# Tuning a minibinder against an Hpt domain, swap by swap

The target was an Hpt domain-containing protein from Nitrosomonadales.

Target sequence: MIDANTEGLRENGRQTSATAPVDVNVLKKLVGDDEAMIRELLHEFRLSSSGIAAELRAACAAGQATAAGALAHKLKSPARSVGALALGELCEKMEKAGKAGDTATLTMLLAGFELELAGVERFLEGRLS

Starting binder sequence: SRARNRRIREMLKAIRILLRKVADALDSGEEVDDSEDLDSPKFILNFVDWLLDDIRKSIEANSDVLESLRREHRRLQRARRRERRRFQRKLNQ

Predicted structure:
């Protein structure tokens, strides 16, 4: 069955949901469709993710693998909950690398993490404007 | 501010919804799963933990500001009392 709402979103955007870094329906499944609540939760995620990302960046630069892993762990659940699933997967990989003391893997993963987070931020800025 | 207070209120509403979902899942008698499924009690409780931690940090920040203002208020009250005593001593001379 063709979903008319899906067709509208595809028409409005150049590319479909396959390029979207955040699926807000994940959060809606958890807490319902109250737009005011959704917007406040997404806003809180923006603030928290920006702060954690800055600390994560610093920990990686300082070679502090355990601290980097702990910061990635802090971000994993909220990322998945708001529907930033690719970001959540990167958080899981960085957490594991941090627990292993694997600073080389952390440095490699940080580049992908920064790119994914930038896409998430752009999506949320548009969604919350 | 009003924006922060509204954010905390909406976060508390979300926590109540999430905790209700966990309670219902546990009461249903269904096998508890440690999976990362979006509707698993483990996943939902991890999200609640994050929300509660953010609220706690906001409360602690406000508490620090309040304590600082209480200190300044006490300091100025003492200074005012000293100034009154100084003035009274001058009148008595």
């Amino acid at each position: 069955m063709i979903d008319a709402n899906t067709e509208g979103l595809r028409e409005n955007g150049r590319q479909t949901s396959a390029t979207a870094p955040v699926d807000v329906n994940v959060l809606k499944k958890l807490v319902g469709d109250d737009e005011a609540m959704i917007r406040e939760l997404l806003h809180e995620f923006r603030l928290s993710s920006s702060g954690i990302a800055a600390e994560l960046r610093a920990a990686c630069a300082a070679g502090q693998a355990t601290a980097a892993g702990a910061l990635a762990h802090k971000l994993k659940s909220p990322a998945r909950s708001v529907g930033a699933l690719a970001l959540g997967e990167l958080c899981e990989k960085m957490e594991k690398a941090g627990k292993a003391g694997d600073t080389a893997t952390l440095t490699m993963l940080l580049a992908g993490f920064e790119l994914e987070l930038a896409g998430v931020e752009r999506f949320l800025e548009g969604r919350l404007s | 501010s009003r924006a922060r207070n509204r954010r905390i209120r909406e976060m508390l509403k979300a926590i109540r919804i999430l905790l209700r979902k966990v309670a219902d899942a546990l009461d249903s008698g269904e096998e508890v799963d440690d999976s990362e499924d979006l509707d698993s009690p483990k996943f939902i409780l991890n999200f609640v933990d994050w929300l509660l931690d953010d609220i706690r940090k906001s409360i602690e920040a406000n508490s620090d500001v309040l304590e600082s203002l209480r200190r300044e208020h006490r300091r100025l009250q003492r200074a005012r009392r000293r100034e009154r005593r100084r003035f009274q001593r001058k009148l008595n001379q």

All structures here were computer models, and every effect on binding was predicted from them rather than measured.

## 1. Ala14Val

Ala14, in the binder's first helix, rested against the target's Met37 and Leu41. Valine made the modelled interaction much weaker, and the starting binder remained the working design.

Val14 kept both neighbours, but the binder's Phe43 lost the target's Leu30, and its Phe47 lost a backbone hydrogen bond to the target's Ser77. The site probably had little spare room, so a larger side chain may have shifted the whole binder.

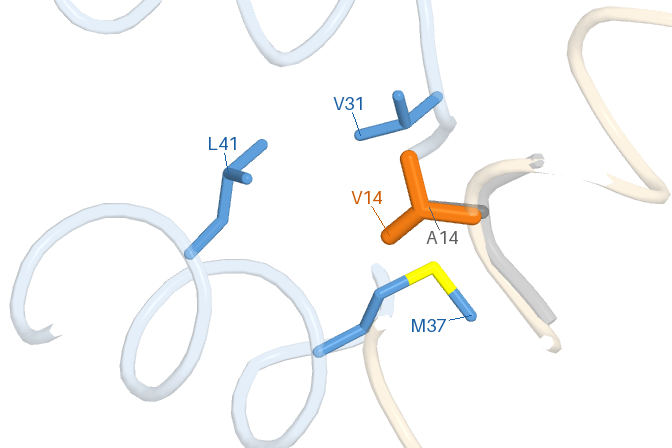
Ala14Val beside the target's Val31, Met37 and Leu41, with the old side chain gray, the new one orange and target residues blue. Here and below, any dashes link polar atoms that lie close in one sampled model; the discussion ignores those that don't recur across predictions.

## 2. Phe43Leu/Asp54Glu

In the binder's second helix, Phe43 touched the target's Leu30, Arg80 and Ser81, while Asp54 lay against the target's similarly charged Glu44. The modelled interaction got stronger, and this variant became the working design.

Leu43 settled against the target's Ser77. Glu54 stayed beside Glu44 but added a hydrogen bond to the target's Ser48, plausibly through its longer reach. The binder's Leu38 also met the target's Leu85. Neither swap could be credited alone.

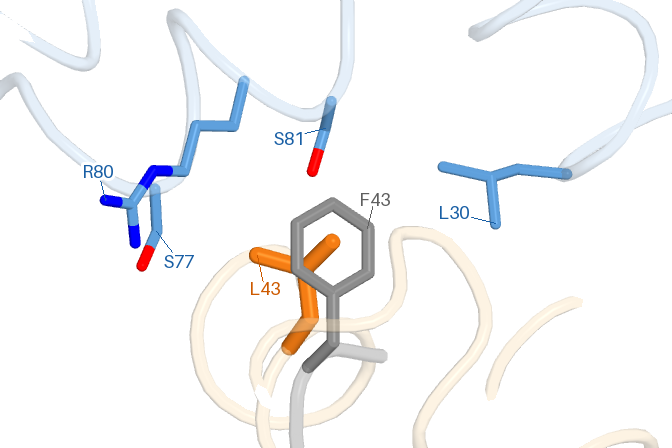
Phe43Leu with the target's Leu30, Ser77, Arg80 and Ser81.

## 3. Glu10Ser/Met11Arg

In the first helix, Glu10 touched the target's Ala36, Met37 and Glu40, near the acidic Asp34, and Met11 leaned on the target's Glu44. The pair was predicted to be very harmful and was dropped.

Arg11 formed salt bridges with Glu40 and Glu44, but Ser10 only grazed its neighbours, and the binder's Arg7 lost its hydrogen bond and packing with the target's His43. The new charge pairs may have come at the expense of a closer fit.

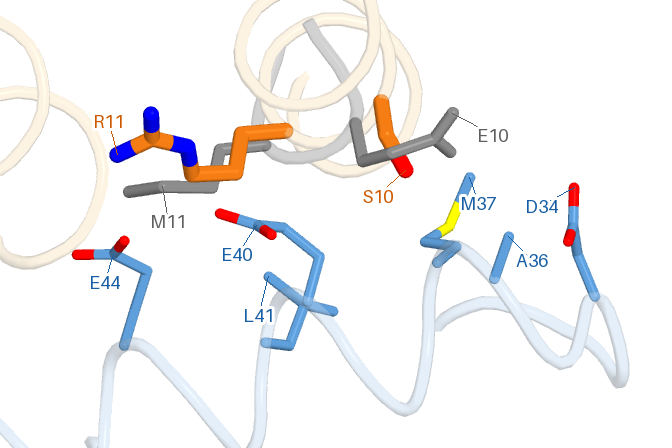
Glu10Ser/Met11Arg with the target's Ala36, Met37, Glu40 and Glu44.

## 4. Glu36Asn

The binder's loop residue Glu36 formed a salt bridge with the target's Arg80 while sitting near the target's Glu92. Asparagine left the modelled interaction essentially unchanged and was not kept.

Asn36 had no lasting target contact. Removing an attraction and a repulsion together may have evened out.

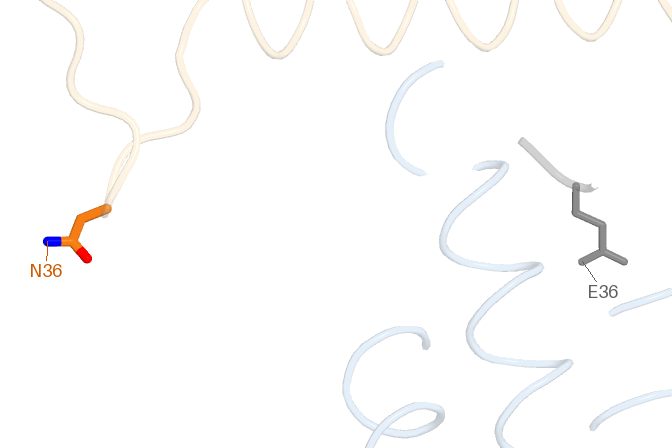
Glu36Asn, with the old binder overlaid on the new pose and no target residue near enough to draw.

## 5. Glu54Tyr

The binder's Glu54 touched the target's Glu44 and hydrogen-bonded to Ser48. With tyrosine the modelled interaction got weaker, so glutamate stayed.

Tyr54 still touched Glu44 but missed Ser48, and the binder's Arg7 moved its salt bridge from Glu44 to the target's Glu40. The hydrogen bond was probably worth more than relief from the like charge.

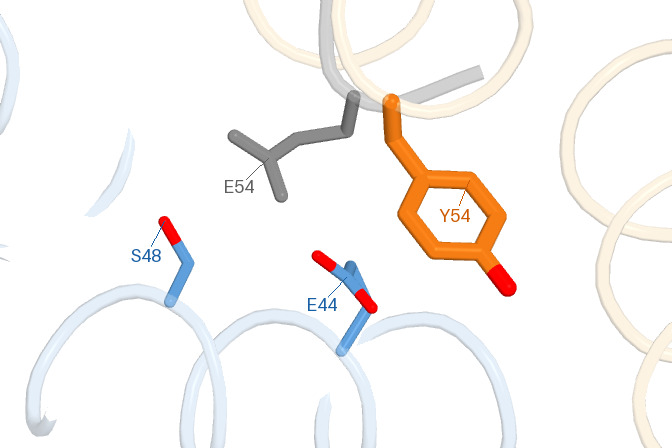
Glu54Tyr with the target's Glu44 and Ser48.

## 6. Lys13Arg

Lys13, in the first helix, lay against the target's Met37. Arginine was predicted to be harmless but no help, and was not adopted.

Arg13 kept that contact and added a salt bridge to the target's Asp34. Exposed charge pairs often gain little because water competes for both partners, which may have applied here.

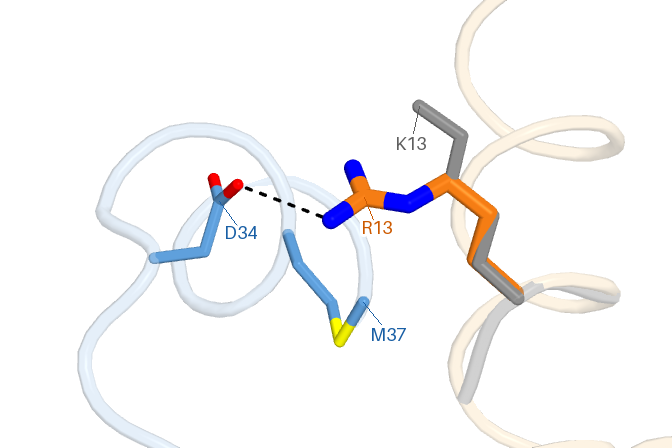
Lys13Arg with the target's Asp34 and Met37.

## 7. Ile44Leu/Glu54Asp

In the second helix, Ile44 touched the target's Leu30, and Glu54 contacted the target's Glu44 and Ser48. The modelled interaction weakened sharply, and both swaps were discarded.

Leu44 still met Leu30, although the binder's Leu18 no longer did. Asp54 lost the packing and the hydrogen bond while remaining near Glu44's negative charge. Its shorter reach was a plausible cause, but the leucine could also have contributed.

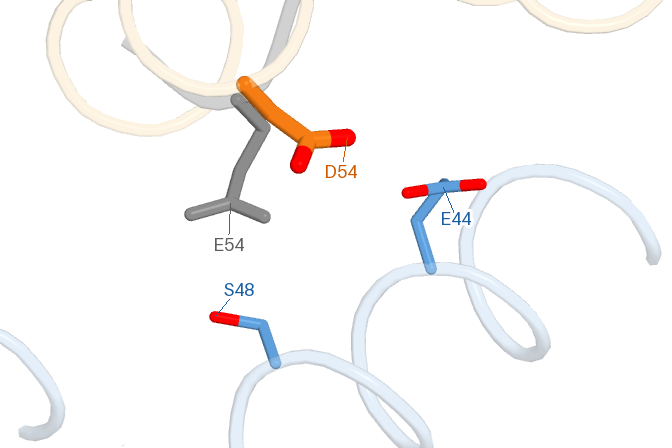
Glu54Asp with the target's Glu44 and Ser48.

## 8. Glu10Ala/Phe47Gln

The binder's Glu10 touched the target's Ala36, Met37 and Glu40, while Phe47, in the second helix, nestled among the target's Leu27, Pro78 and Ser81. This variant was predicted to be harmful and was set aside.

Ala10 lost Ala36. Gln47 hydrogen-bonded to Ser81 but gave up Leu27 and Pro78. A polar amide was probably a poor substitute for a ring on that nonpolar patch, though the two swaps were not separated.

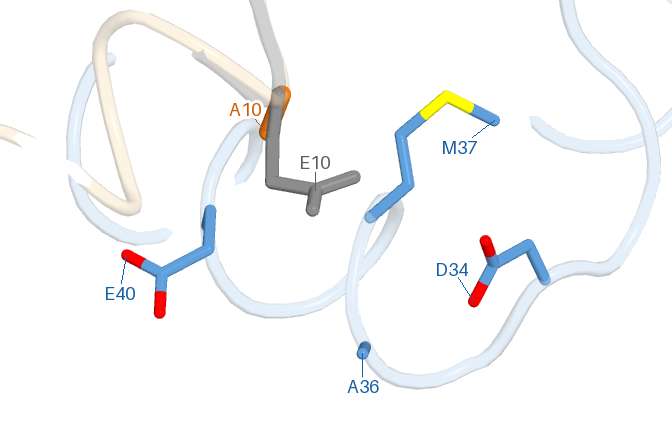
Glu10Ala with the target's Asp34, Ala36, Met37 and Glu40.

## 9. Ser58Met

Ser58, in the second helix, had no persistent contact with the target. Methionine strengthened the modelled interaction and joined the working design.

Met58 reached the target's Glu44, so its long, flexible side chain may have extended the packed surface. The binder's loop also adjusted: Glu36 gained a salt bridge to the target's Lys76, and Leu38 left the target's Val26.

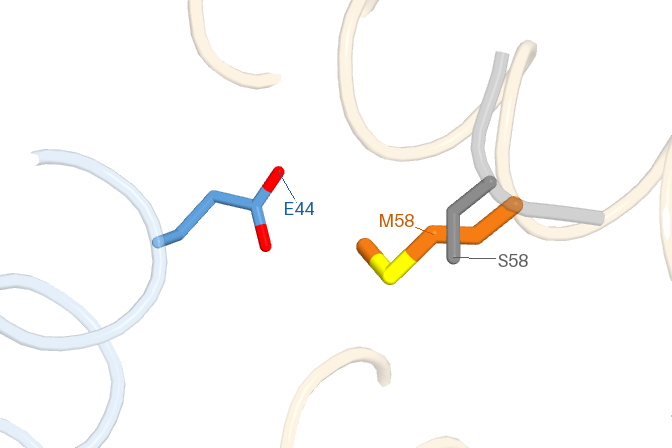
Ser58Met with the target's Glu44.

## 10. Ala3Arg

Ala3, near the start of the first helix, made no steady target contact. Arginine had no clear predicted effect, so alanine remained.

Arg3 formed a salt bridge with the target's Glu40. That acid was already paired with the binder's Arg6, perhaps leaving little to gain.

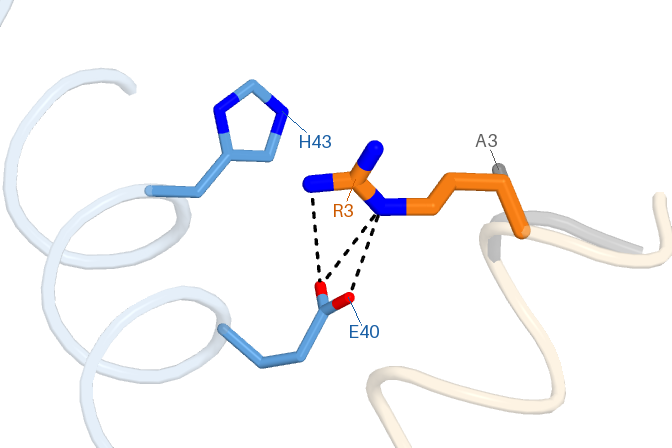
Ala3Arg with the target's Glu40 and His43.

## 11. Glu10Leu/Leu18Val

In the first helix, Glu10 lay on the target's Ala36, Met37 and Glu40, and Leu18 on the target's Leu30 and Val31. A weaker modelled interaction resulted, and the working design stood.

Leu10 kept its packing, while the shorter Val18 lost Val31. The binder's Arg6 also lost its salt bridge to Glu40, and Arg7 left the target's His43. Thinner nonpolar packing at position 18 may have loosened the helix, though either swap could have been responsible.

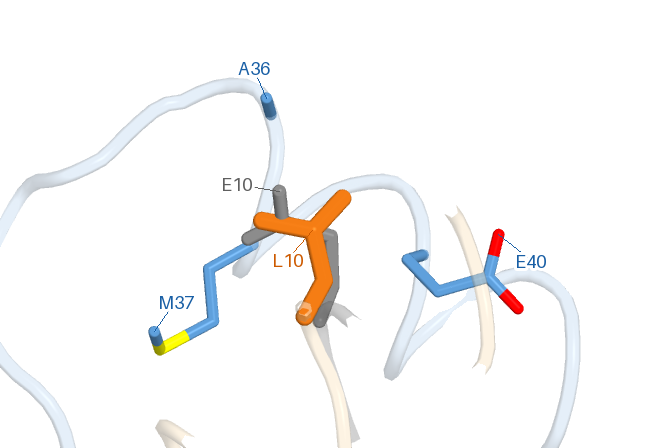
Glu10Leu with the target's Ala36, Met37 and Glu40.

## 12. Leu18Lys/Phe47Met

The binder's Leu18 covered the target's Leu30 and Val31, and Phe47 covered the target's Leu27, Pro78 and Ser81. The combination was predicted to be severely harmful and was rejected.

The model could not place this binder reliably, so its contacts were unknown. Putting a charge on one nonpolar patch while taking a ring off another could have undermined the interface.

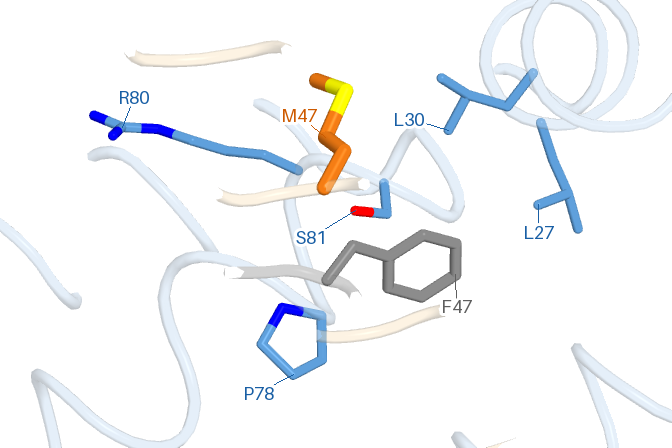
Phe47Met in an uncertain pose, with the target's Leu27, Leu30, Pro78 and Ser81.

## 13. Ile44Tyr

The binder's Ile44 rested on the target's Leu30. The modelled interaction held roughly steady with tyrosine, which was not carried forward.

Tyr44 kept the contact, while the binder's Leu43 slipped off the target's Arg80. There seemed to be room for a ring, but no new partner for it.

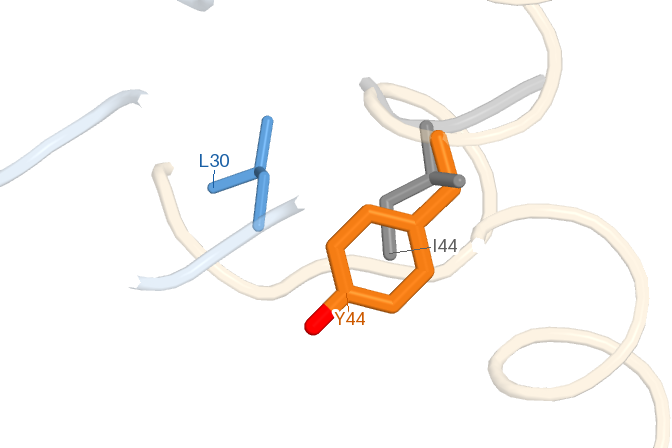
Ile44Tyr with the target's Leu30.

## 14. Glu67Pro

Glu67, in the binder's third helix, had no regular contact with the target. Proline was predicted to be helpful and entered the working design.

Pro67 made no steady contact either, and the binder's Glu36 lost its salt bridge to the target's Arg80. The contacts did not explain the gain, though proline may have altered the binder's own shape or rigidity.

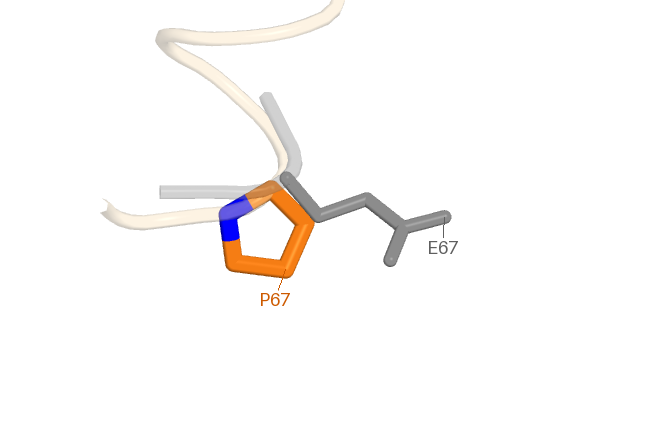
Glu67Pro, with no target residue near enough to draw.

## 15. Glu10Leu

The binder's Glu10 now touched the target's Met37 and Glu40, still near Asp34. Leucine alone barely changed the modelled interaction and was left out.

Leu10 removed the like charge and added contact with the target's Ala36. The neutral result suggested that Leu18Val had caused the loss in variant 11, although the working design had changed since then.

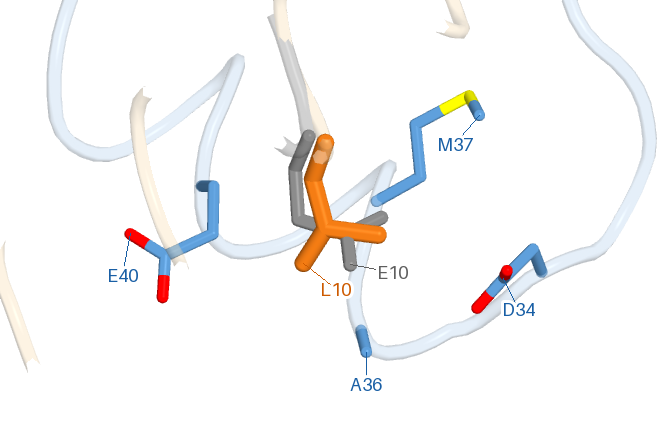
Glu10Leu with the target's Asp34, Ala36, Met37 and Glu40.

## 16. Glu10Phe/Ala14Leu

The binder's Glu10 touched the target's Met37 and Glu40, and Ala14 touched the target's Met37 and Leu41. The modelled interaction became weaker, and neither swap was retained.

Phe10 gained the target's Ala36 and Leu14 gained its Val31, but the binder's Ile17 lost both Val31 and Met37. The extra bulk may have propped the helix away from the target, consistent with Ala14Val, though Phe10 might have shared the blame.

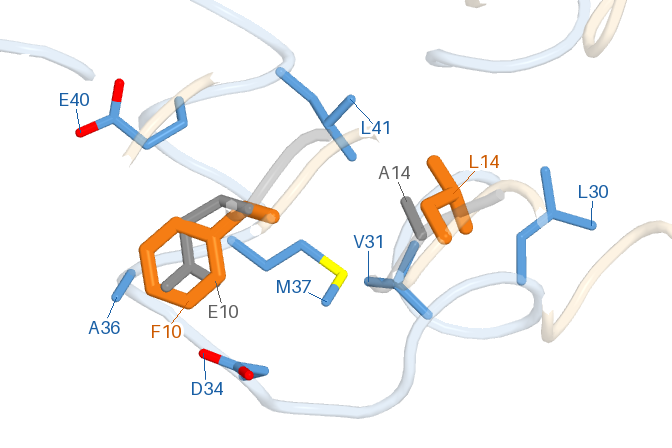
Glu10Phe/Ala14Leu with the target's Val31, Ala36, Met37, Glu40 and Leu41.

## 17. Arg7Lys/Lys21Met

In the first helix, Arg7 touched the target's Glu40, hydrogen-bonded to His43 and formed a salt bridge with Glu44, while Lys21 lay on the target's Leu30. The pair was predicted to be neutral, leaving the working design unchanged.

Lys7 and Met21 reproduced those contacts. Position 7 probably accepted either long, positive side chain, while position 21 seemed to use its chain for packing more than its charge.

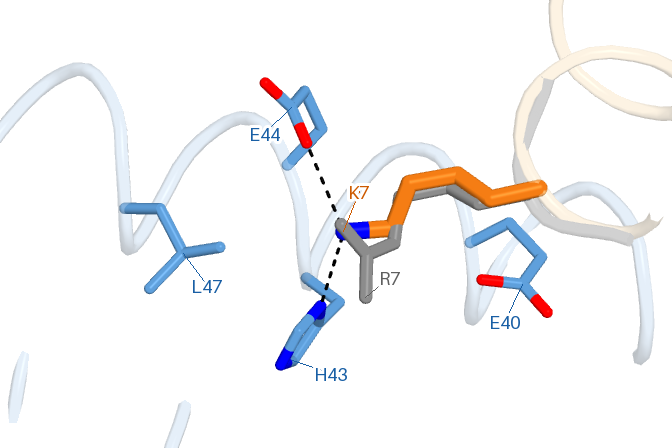
Arg7Lys with the target's Glu40, His43 and Glu44.

## The resulting design

The best design came from variant 14 and carried Phe43Leu/Asp54Glu/Ser58Met/Glu67Pro. Its modelled interaction was much stronger than the starting binder's, and its interface was predicted with confidence. Met58 no longer showed a steady target contact in this model, leaving the reason for its benefit uncertain.

Final binder sequence: SRARNRRIREMLKAIRILLRKVADALDSGEEVDDSEDLDSPKLILNFVDWLLDEIRKMIEANSDVLPSLRREHRRLQRARRRERRRFQRKLNQ

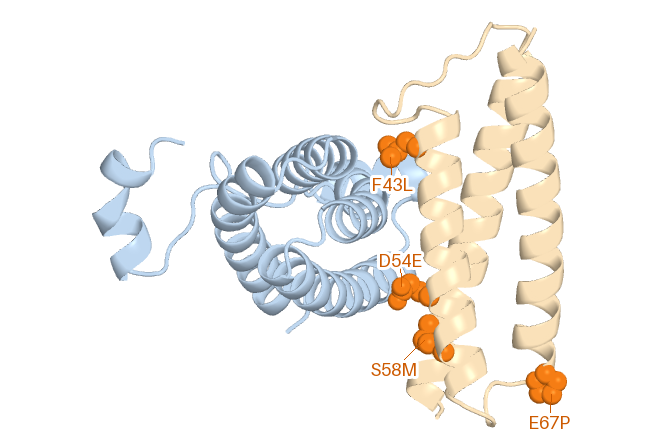
The final complex, with the target pale blue, the binder pale orange and side chains that differ from the start as orange spheres.

## What this target wants from a binder

The predictions favored a close nonpolar fit. On the binder's first helix, that meant a small Ala14 against the target's Met37 and Leu41, with Ile17 and Leu18 covering the target's Val31 and its neighbours. On the second helix, it meant an aromatic Phe47 against the target's Leu27 and Pro78, and Trp50, which was never swapped, against the target's Phe45 and Pro78.

At the polar edge, the predictions favored a long, positive side chain at binder position 7 for the target's His43 and Glu44, and glutamate at 54 to reach the target's Ser48. Leu43, which arrived with Glu54, belonged to the favored set, as did Met58 and Pro67.

Extra salt bridges from binder positions 3 and 13 brought no predicted gain. The predictions argued against added bulk at 14 and loss of the hydrogen bond at 54. Less certainly, since those swaps came in pairs, they also argued against a shorter or charged residue at 18 and removal of the ring at 47.